# Designing a minibinder for a Halomonas Rieske protein

The surface this binder covers is made mostly of loops, where exposed backbone groups lie among aromatic side chains and a small acidic patch. It belongs to a Rieske 2Fe-2S domain-containing protein from Halomonas sp. MCCC 1A13316.

The target sequence, possibly a single domain of the protein: MAQAWQQYRSAPAPGTRLVKQEELTPGEAHSLTLKSEKGTFPLLLIRLDDALFGYVNACPHQFLPLDQRGSRVLSRDGEQLRCSNHDASFSTRTGEGLGGLGIGCELDRVPVSIDDEGWIIVSELT

The starting binder, 68 residues long: QRLSREEFERLFERVREFFARIEEIILRLRDRHGGGDSETFDRIFAFFNRFRRRVLIRLYNLWNSYQQ

Backbone model:
């Protein structure tokens, strides 16, 4: 089956450069609205000391940005993302729902990596 | 004849509210049965979550086309 992030008509192609890695503050979530001739694509990037994660910035319940009502969506230890609109939490590392209304749900992961020039990119599919 | 951006956003909100009500019913049924047959319930809830995601993504794609 195609991954959920690929069902967005506006999804960026694999290899697309998003932002430079130094624009991400470790321990904070960075929201980014990608714009193209196909429309907008809501992206959330999280950089921890040891890892980088990307998700479609839309809560599975109402399809609203996780940070719509406030920017503090990442727990102090970096391991959970909270929806600012609902009592729902998700694993930063997997997108799987961990608590509240997140149980039984998941965020739509966007595969990301860093290229040899320091850009965060949409990863190639394998 | 196409909807205005504001009319489409209201439609999107109504669809979100509809799914929220269905989810509430599903979770109440789980709670009433005390988590009995959790495997069957998990399959039903997983199906609902996938269906909801699919519909909401399609609405988002349609909304993006109104930005053209």

All structures and binding effects described here come from computation, not measurement.

The binder's second helix makes most of the starting contacts. Its F45, N49, R52, R53 and L56 lie along target loops P60–F63 and G104–D108, while I57, Y60, N61 and N64 meet target segments Q7–S10 and G39–P42. From the first helix, F12 and R16 reach target F63 and Q62. Each mutant carries one or more replacements in the binder and is compared with the baseline, the best design so far.

1. Is N to S at position 49 expected to increase affinity for the target? No; little change is expected. Binder N49 hydrogen-bonds to the backbone of target G104, whereas the shorter serine only grazes G104 and C105. Binder F45 gains packing against target C105, so the lost bond may be either dispensable or compensated. The baseline stays.

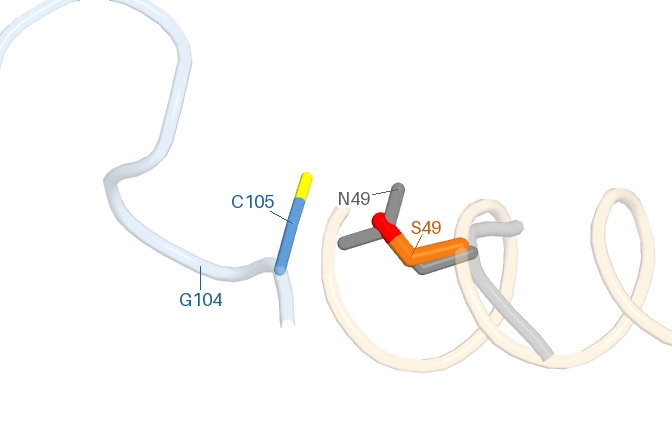
N to S at position 49, with the old side chain in gray, the new one in orange and target G104 and C105 in blue. Throughout, dashed lines are the polar contacts of just the one model drawn; only those that persist from model to model count as bonds in the text.

2. Does Y to L at position 60 weaken or strengthen the association? It is predicted to weaken it greatly. Binder Y60 rests against target Y8, T40, P42 and F63 and hydrogen-bonds to the side chain and backbone of T40. The leucine mutant cannot be placed reliably on the target and is dropped. A smaller, branched side chain probably cannot cover the surface that a flat ring does.

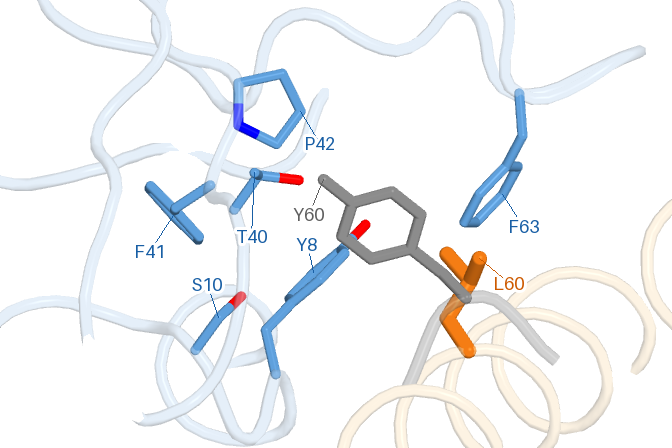
Y to L at position 60, among target Y8, S10, T40, F41, P42 and F63.

3. Should E to A at position 39 go into affinity maturation? It is optional; predicted binding seems unaffected. This position in the binder's second helix makes no lasting target contact as either glutamate or alanine, which probably explains why its charge matters little. The baseline keeps E39.

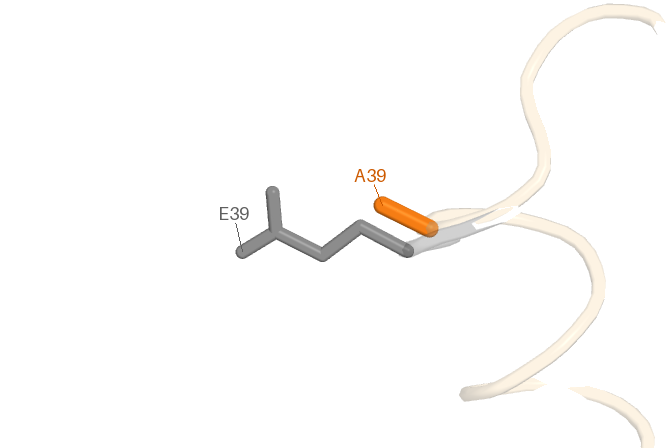
E to A at position 39, with no target residue near enough to be drawn.

4. Do R to L at position 53 and L to I at position 56 favor binding or disfavor it? They strongly disfavor it in the prediction. Binder R53 lies against target A4 and forms salt bridges with E106 and D108, while binder L56 touches target F63. The mutant has no dependable bound arrangement and is discarded. Removing the positive charge beside the acidic patch is a plausible cause, though isoleucine's branching near the backbone could contribute.

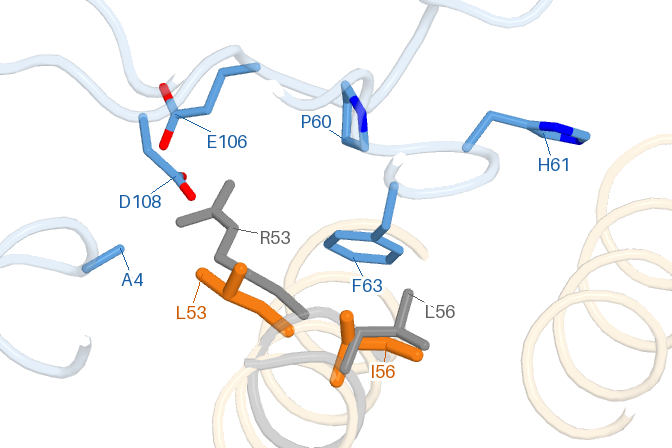
R to L at position 53 and L to I at position 56, near target A4, F63, E106 and D108.

5. Are R to M at position 52 and N to M at position 64 expected to raise affinity? No; a large decrease is expected. Binder R52 hydrogen-bonds to the backbone of target P60 and leans on H61, and binder N64 hydrogen-bonds to target S10 and T40. Methionine side chains cannot donate such bonds, but the modelled complex is too uncertain to show which replacement does the harm. Neither is kept.

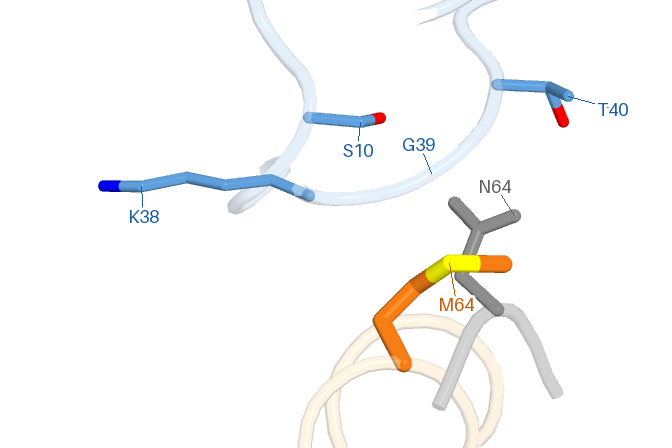
N to M at position 64, beside target S10, K38, G39 and T40.

6. Does L to M at position 56 weaken or strengthen the association? It strengthens the modelled association, and this mutant becomes the baseline. Both side chains pack against target F63, while binder F12 and Y60 lose their contact with that ring. Flexible, unbranched methionine may fit the ring more comfortably, but the contacts alone do not explain the gain.

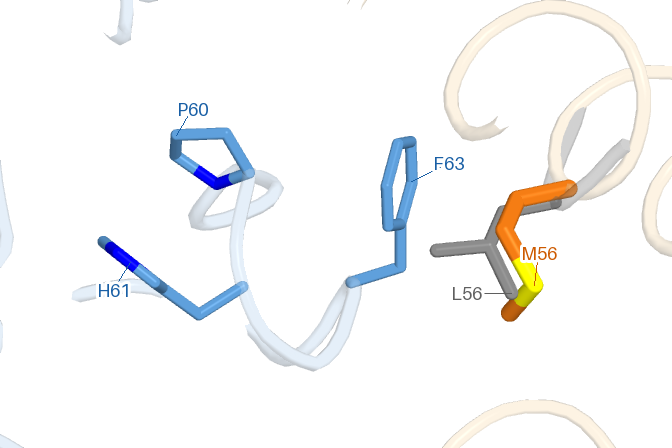
L to M at position 56, beside target P60, H61 and F63.

7. Should N to E at position 61 and N to T at position 64 go into affinity maturation? They are optional; computed binding hardly moves. Binder N61 hydrogen-bonds to the backbone of target Q7 and R9, whereas glutamate bonds to R9 and S10, still resting against Y8. Threonine keeps a bond to target T40, loses the one to S10 and touches P42. The binder shifts, losing contact with target G104 and bringing its own R58 near the like charge of target R9. Gains and losses may cancel, and the baseline stands.

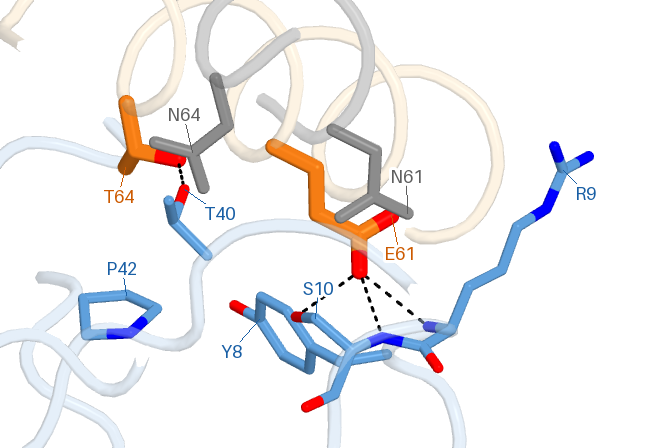
N to E at position 61 and N to T at position 64, with the old binder laid onto the new pose near target Y8, R9, S10, T40 and P42.

8. Do Y to R at position 60 and Q to M at position 68 favor binding or disfavor it? They are predicted to disfavor it heavily. Arginine still reaches target Y8 and P42 but loses tyrosine's packing and hydrogen bonds with T40. At the binder's tail, methionine settles against target E37, which glutamine only brushes. Given mutant 2, losing the aromatic ring is the likelier cause, although this pair cannot prove it. Both are left out.

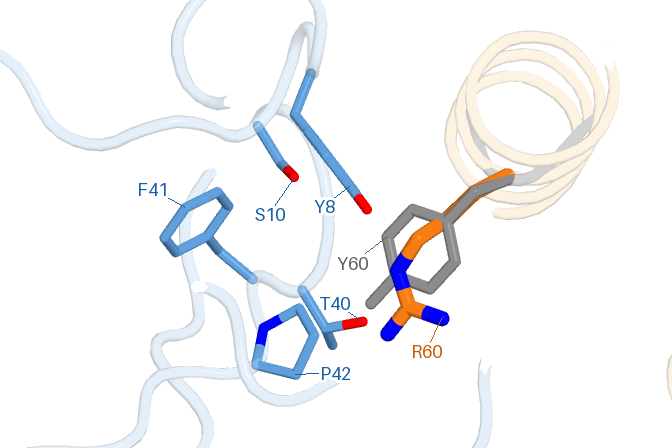
Y to R at position 60, among target Y8, S10, T40, F41 and P42.

9. Are E to Y at position 23 and R to E at position 52 expected to increase affinity? No; a steep drop is expected. Binder E23, in the first helix, skims target H61, while binder R52 bonds to the backbone of target P60. No trustworthy complex emerges, and the baseline stays. Glutamate cannot donate a hydrogen bond to a backbone carbonyl and may suit that site poorly, but the bulky tyrosine could also be responsible.

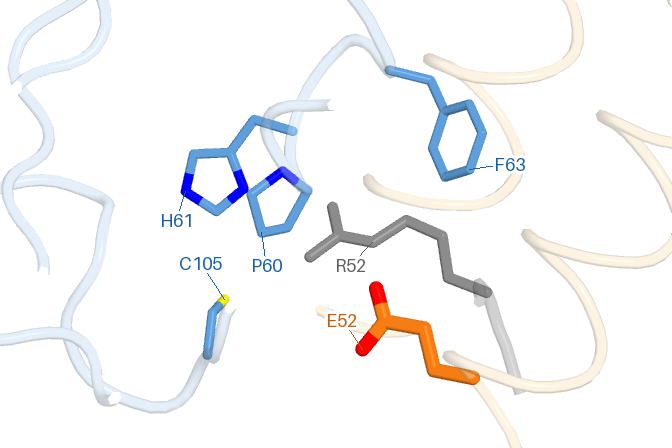
R to E at position 52, near target P60, H61, F63 and C105.

10. Does N to Q at position 64 weaken or strengthen the association? It weakens the predicted association, so binder N64 stays. Glutamine keeps the contacts with target G39 and T40 but loses the hydrogen bond to S10. Added packing elsewhere, on target F63 and E106, does not make up the difference. Since the amide group is unchanged, the extra length is probably what fits less well.

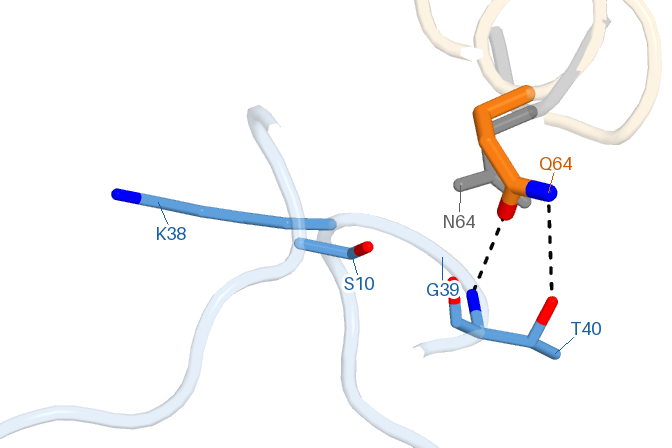
N to Q at position 64, beside target S10, K38, G39 and T40.

11. Should N to W at position 61 go into affinity maturation? No; it seems to undermine computed binding severely. Binder N61 nestles against target Y8 and R9 while bonding to the backbone of Q7 and R9. With tryptophan, the binder's placement becomes uncertain. The large ring probably cannot fit where asparagine, or the glutamate of mutant 7, meets the target backbone.

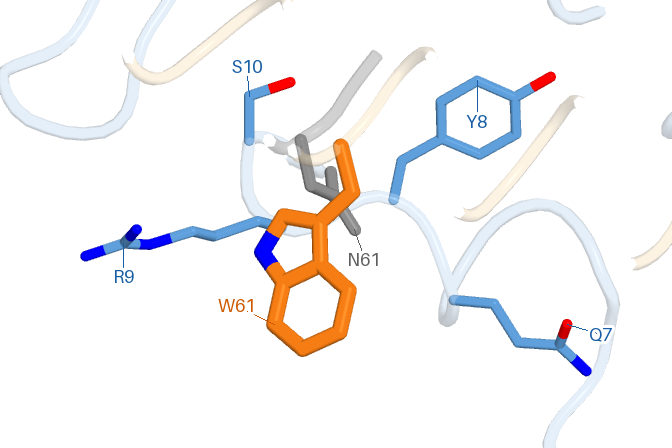
N to W at position 61, beside target Q7, Y8, R9 and S10.

12. Do N to M at position 49 and I to M at position 57 favor binding or disfavor it? They sharply disfavor modelled binding and are not kept. Binder N49 bonds to the backbone of target G104, and binder I57 fits against target A4, Q7 and Y8. The mutant gives no reliable structure to inspect. Because position 49 tolerates serine, the loss of isoleucine's compact shape is a reasonable suspect, though it is not tested alone.

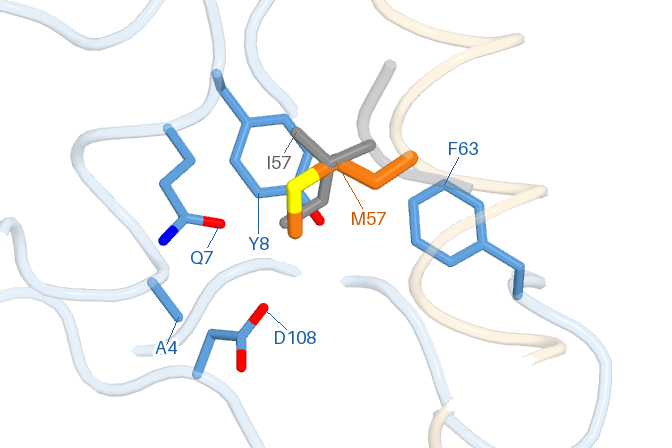
I to M at position 57, near target A4, Q7, Y8, F63 and D108.

13. Are R to K at position 5 and N to D at position 64 expected to increase affinity? No; essentially no change is expected, and the baseline holds. Position 5, in the binder's first helix, has no stable target contact either way. Aspartate keeps asparagine's contacts with target G39 and T40 but loses the bond to S10. Glutamine loses that bond too and fares worse, suggesting that a short side chain matters more than the bond.

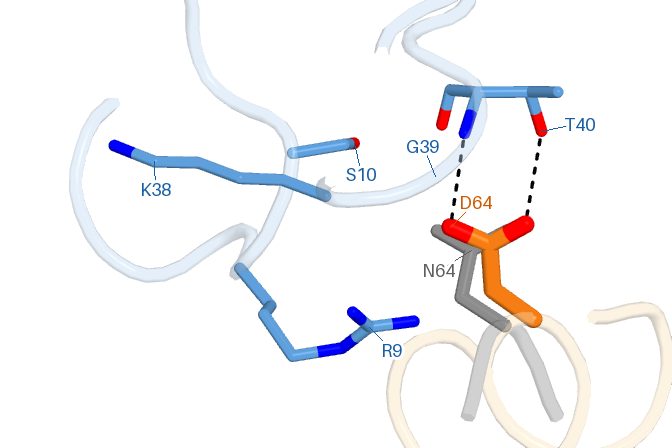
N to D at position 64, beside target R9, S10, K38, G39 and T40.

14. Do E to Q at position 23 and N to F at position 49 weaken or strengthen the association? They are predicted to strengthen it, and both enter the baseline. Glutamine trades a glancing contact with target H61 for a hydrogen bond to the backbone of L101. Phenylalanine gives up the bond to target G104 and packs against P60, C105 and E106. Binder A20 also meets target Q62, while binder R53 loses packing against target D108. A new hydrogen-bond donor and a broad ring could both help, but their shares cannot be separated.

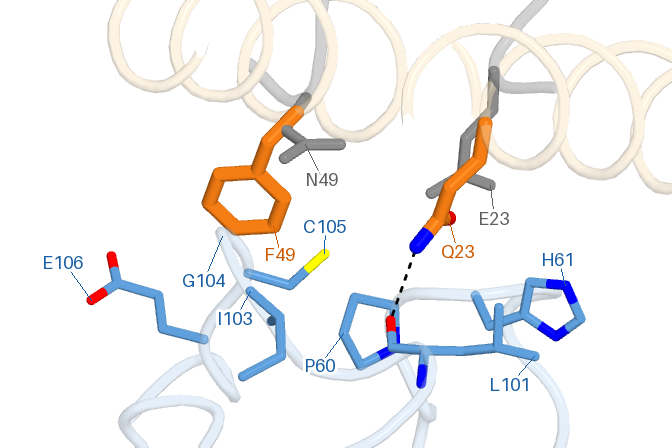
N to F at position 49 and E to Q at position 23, near target P60, H61, L101, G104, C105 and E106.

15. Should R to F at position 16 and R to A at position 53 go into affinity maturation? No; they seem to undermine predicted binding badly. Binder R16 bonds to the backbone of target Q62, whereas phenylalanine lies against P60, H61 and C105. Alanine makes no lasting contact, so the salt bridges to target E106 and D108 vanish. The binder shifts, and its Q23 loses the bond to target L101. As in mutant 4, a large setback accompanies the loss of binder R53, but again a second replacement clouds the cause.

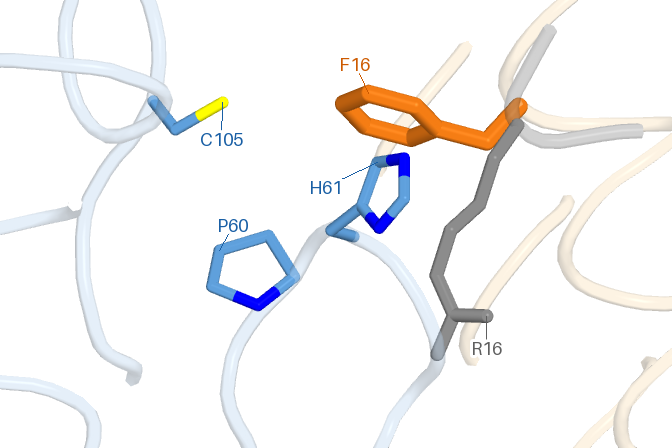
R to F at position 16, with the old binder laid onto the new pose near target P60, H61 and C105.

16. Do R to H at position 52 and Y to F at position 60 favor binding or disfavor it? They favor it in the prediction, and this mutant becomes the baseline. Histidine gives up arginine's backbone bonds to target P60 and H61 and rests against F63. Phenylalanine loses the contacts with target T40 but stays against Y8 and P42. In the binder's first helix, Q23 and E24 now engage target H61, and L27 reaches target L101. Neither replacement can take sole credit, but the ring at position 60 appears to matter more than its hydroxyl.

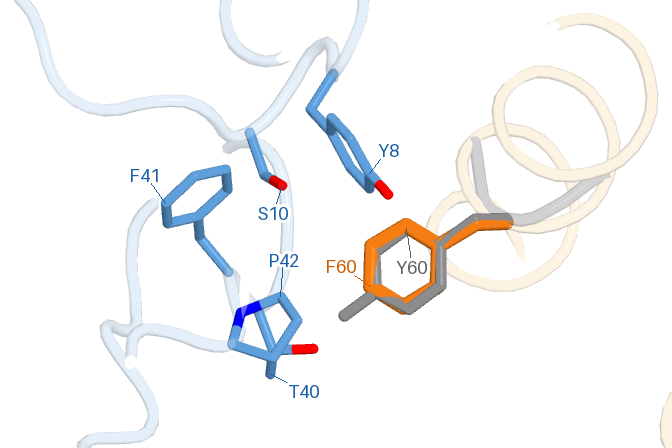
Y to F at position 60, among target Y8, S10, T40, F41 and P42.

The best design is mutant 16, which differs from the start by carrying Q23, F49, H52, M56 and F60. It is predicted to bind far better than the starting binder, and its interface is modelled with confidence.

Its sequence: QRLSREEFERLFERVREFFARIQEIILRLRDRHGGGDSETFDRIFAFFFRFHRRVMIRLFNLWNSYQQ

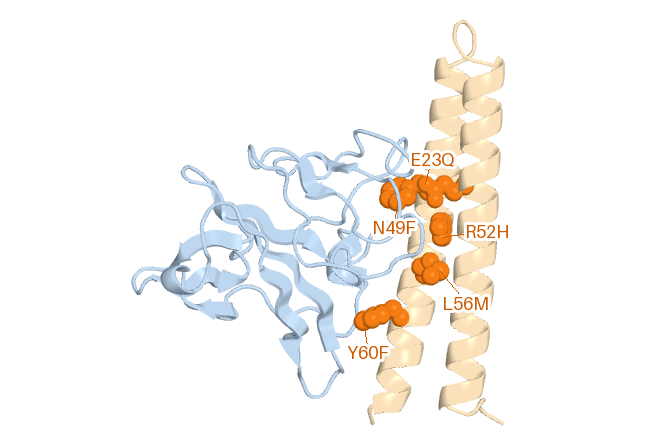
The whole final complex, with the target in pale blue, the binder in pale orange and the side chains that differ from the start as orange spheres.

For this target, the predictions favor a binder whose second helix presents a row of packing side chains: F49 against target P60 and C105, H52 and a flexible M56 against target F63, a branched I57 against target A4, Q7 and Y8, and an aromatic ring at position 60 against target Y8 and P42. They also favor keeping the binder's positive R53 beside target E106 and D108, a modest polar residue at 61 for the target backbone around R9, and a short polar one at 64 for target T40. The first helix adds hydrogen bonds from R16, Q23 and E24 to target Q62, L101 and H61, respectively.

The clearest things to avoid in the binder, each predicted from a single replacement, are leucine at 60, tryptophan at 61 and, less severely, glutamine at 64. Losing R16, R53 or I57, or placing methionine or glutamate at 52 or arginine at 60, also looks risky, though that evidence comes only from paired replacements.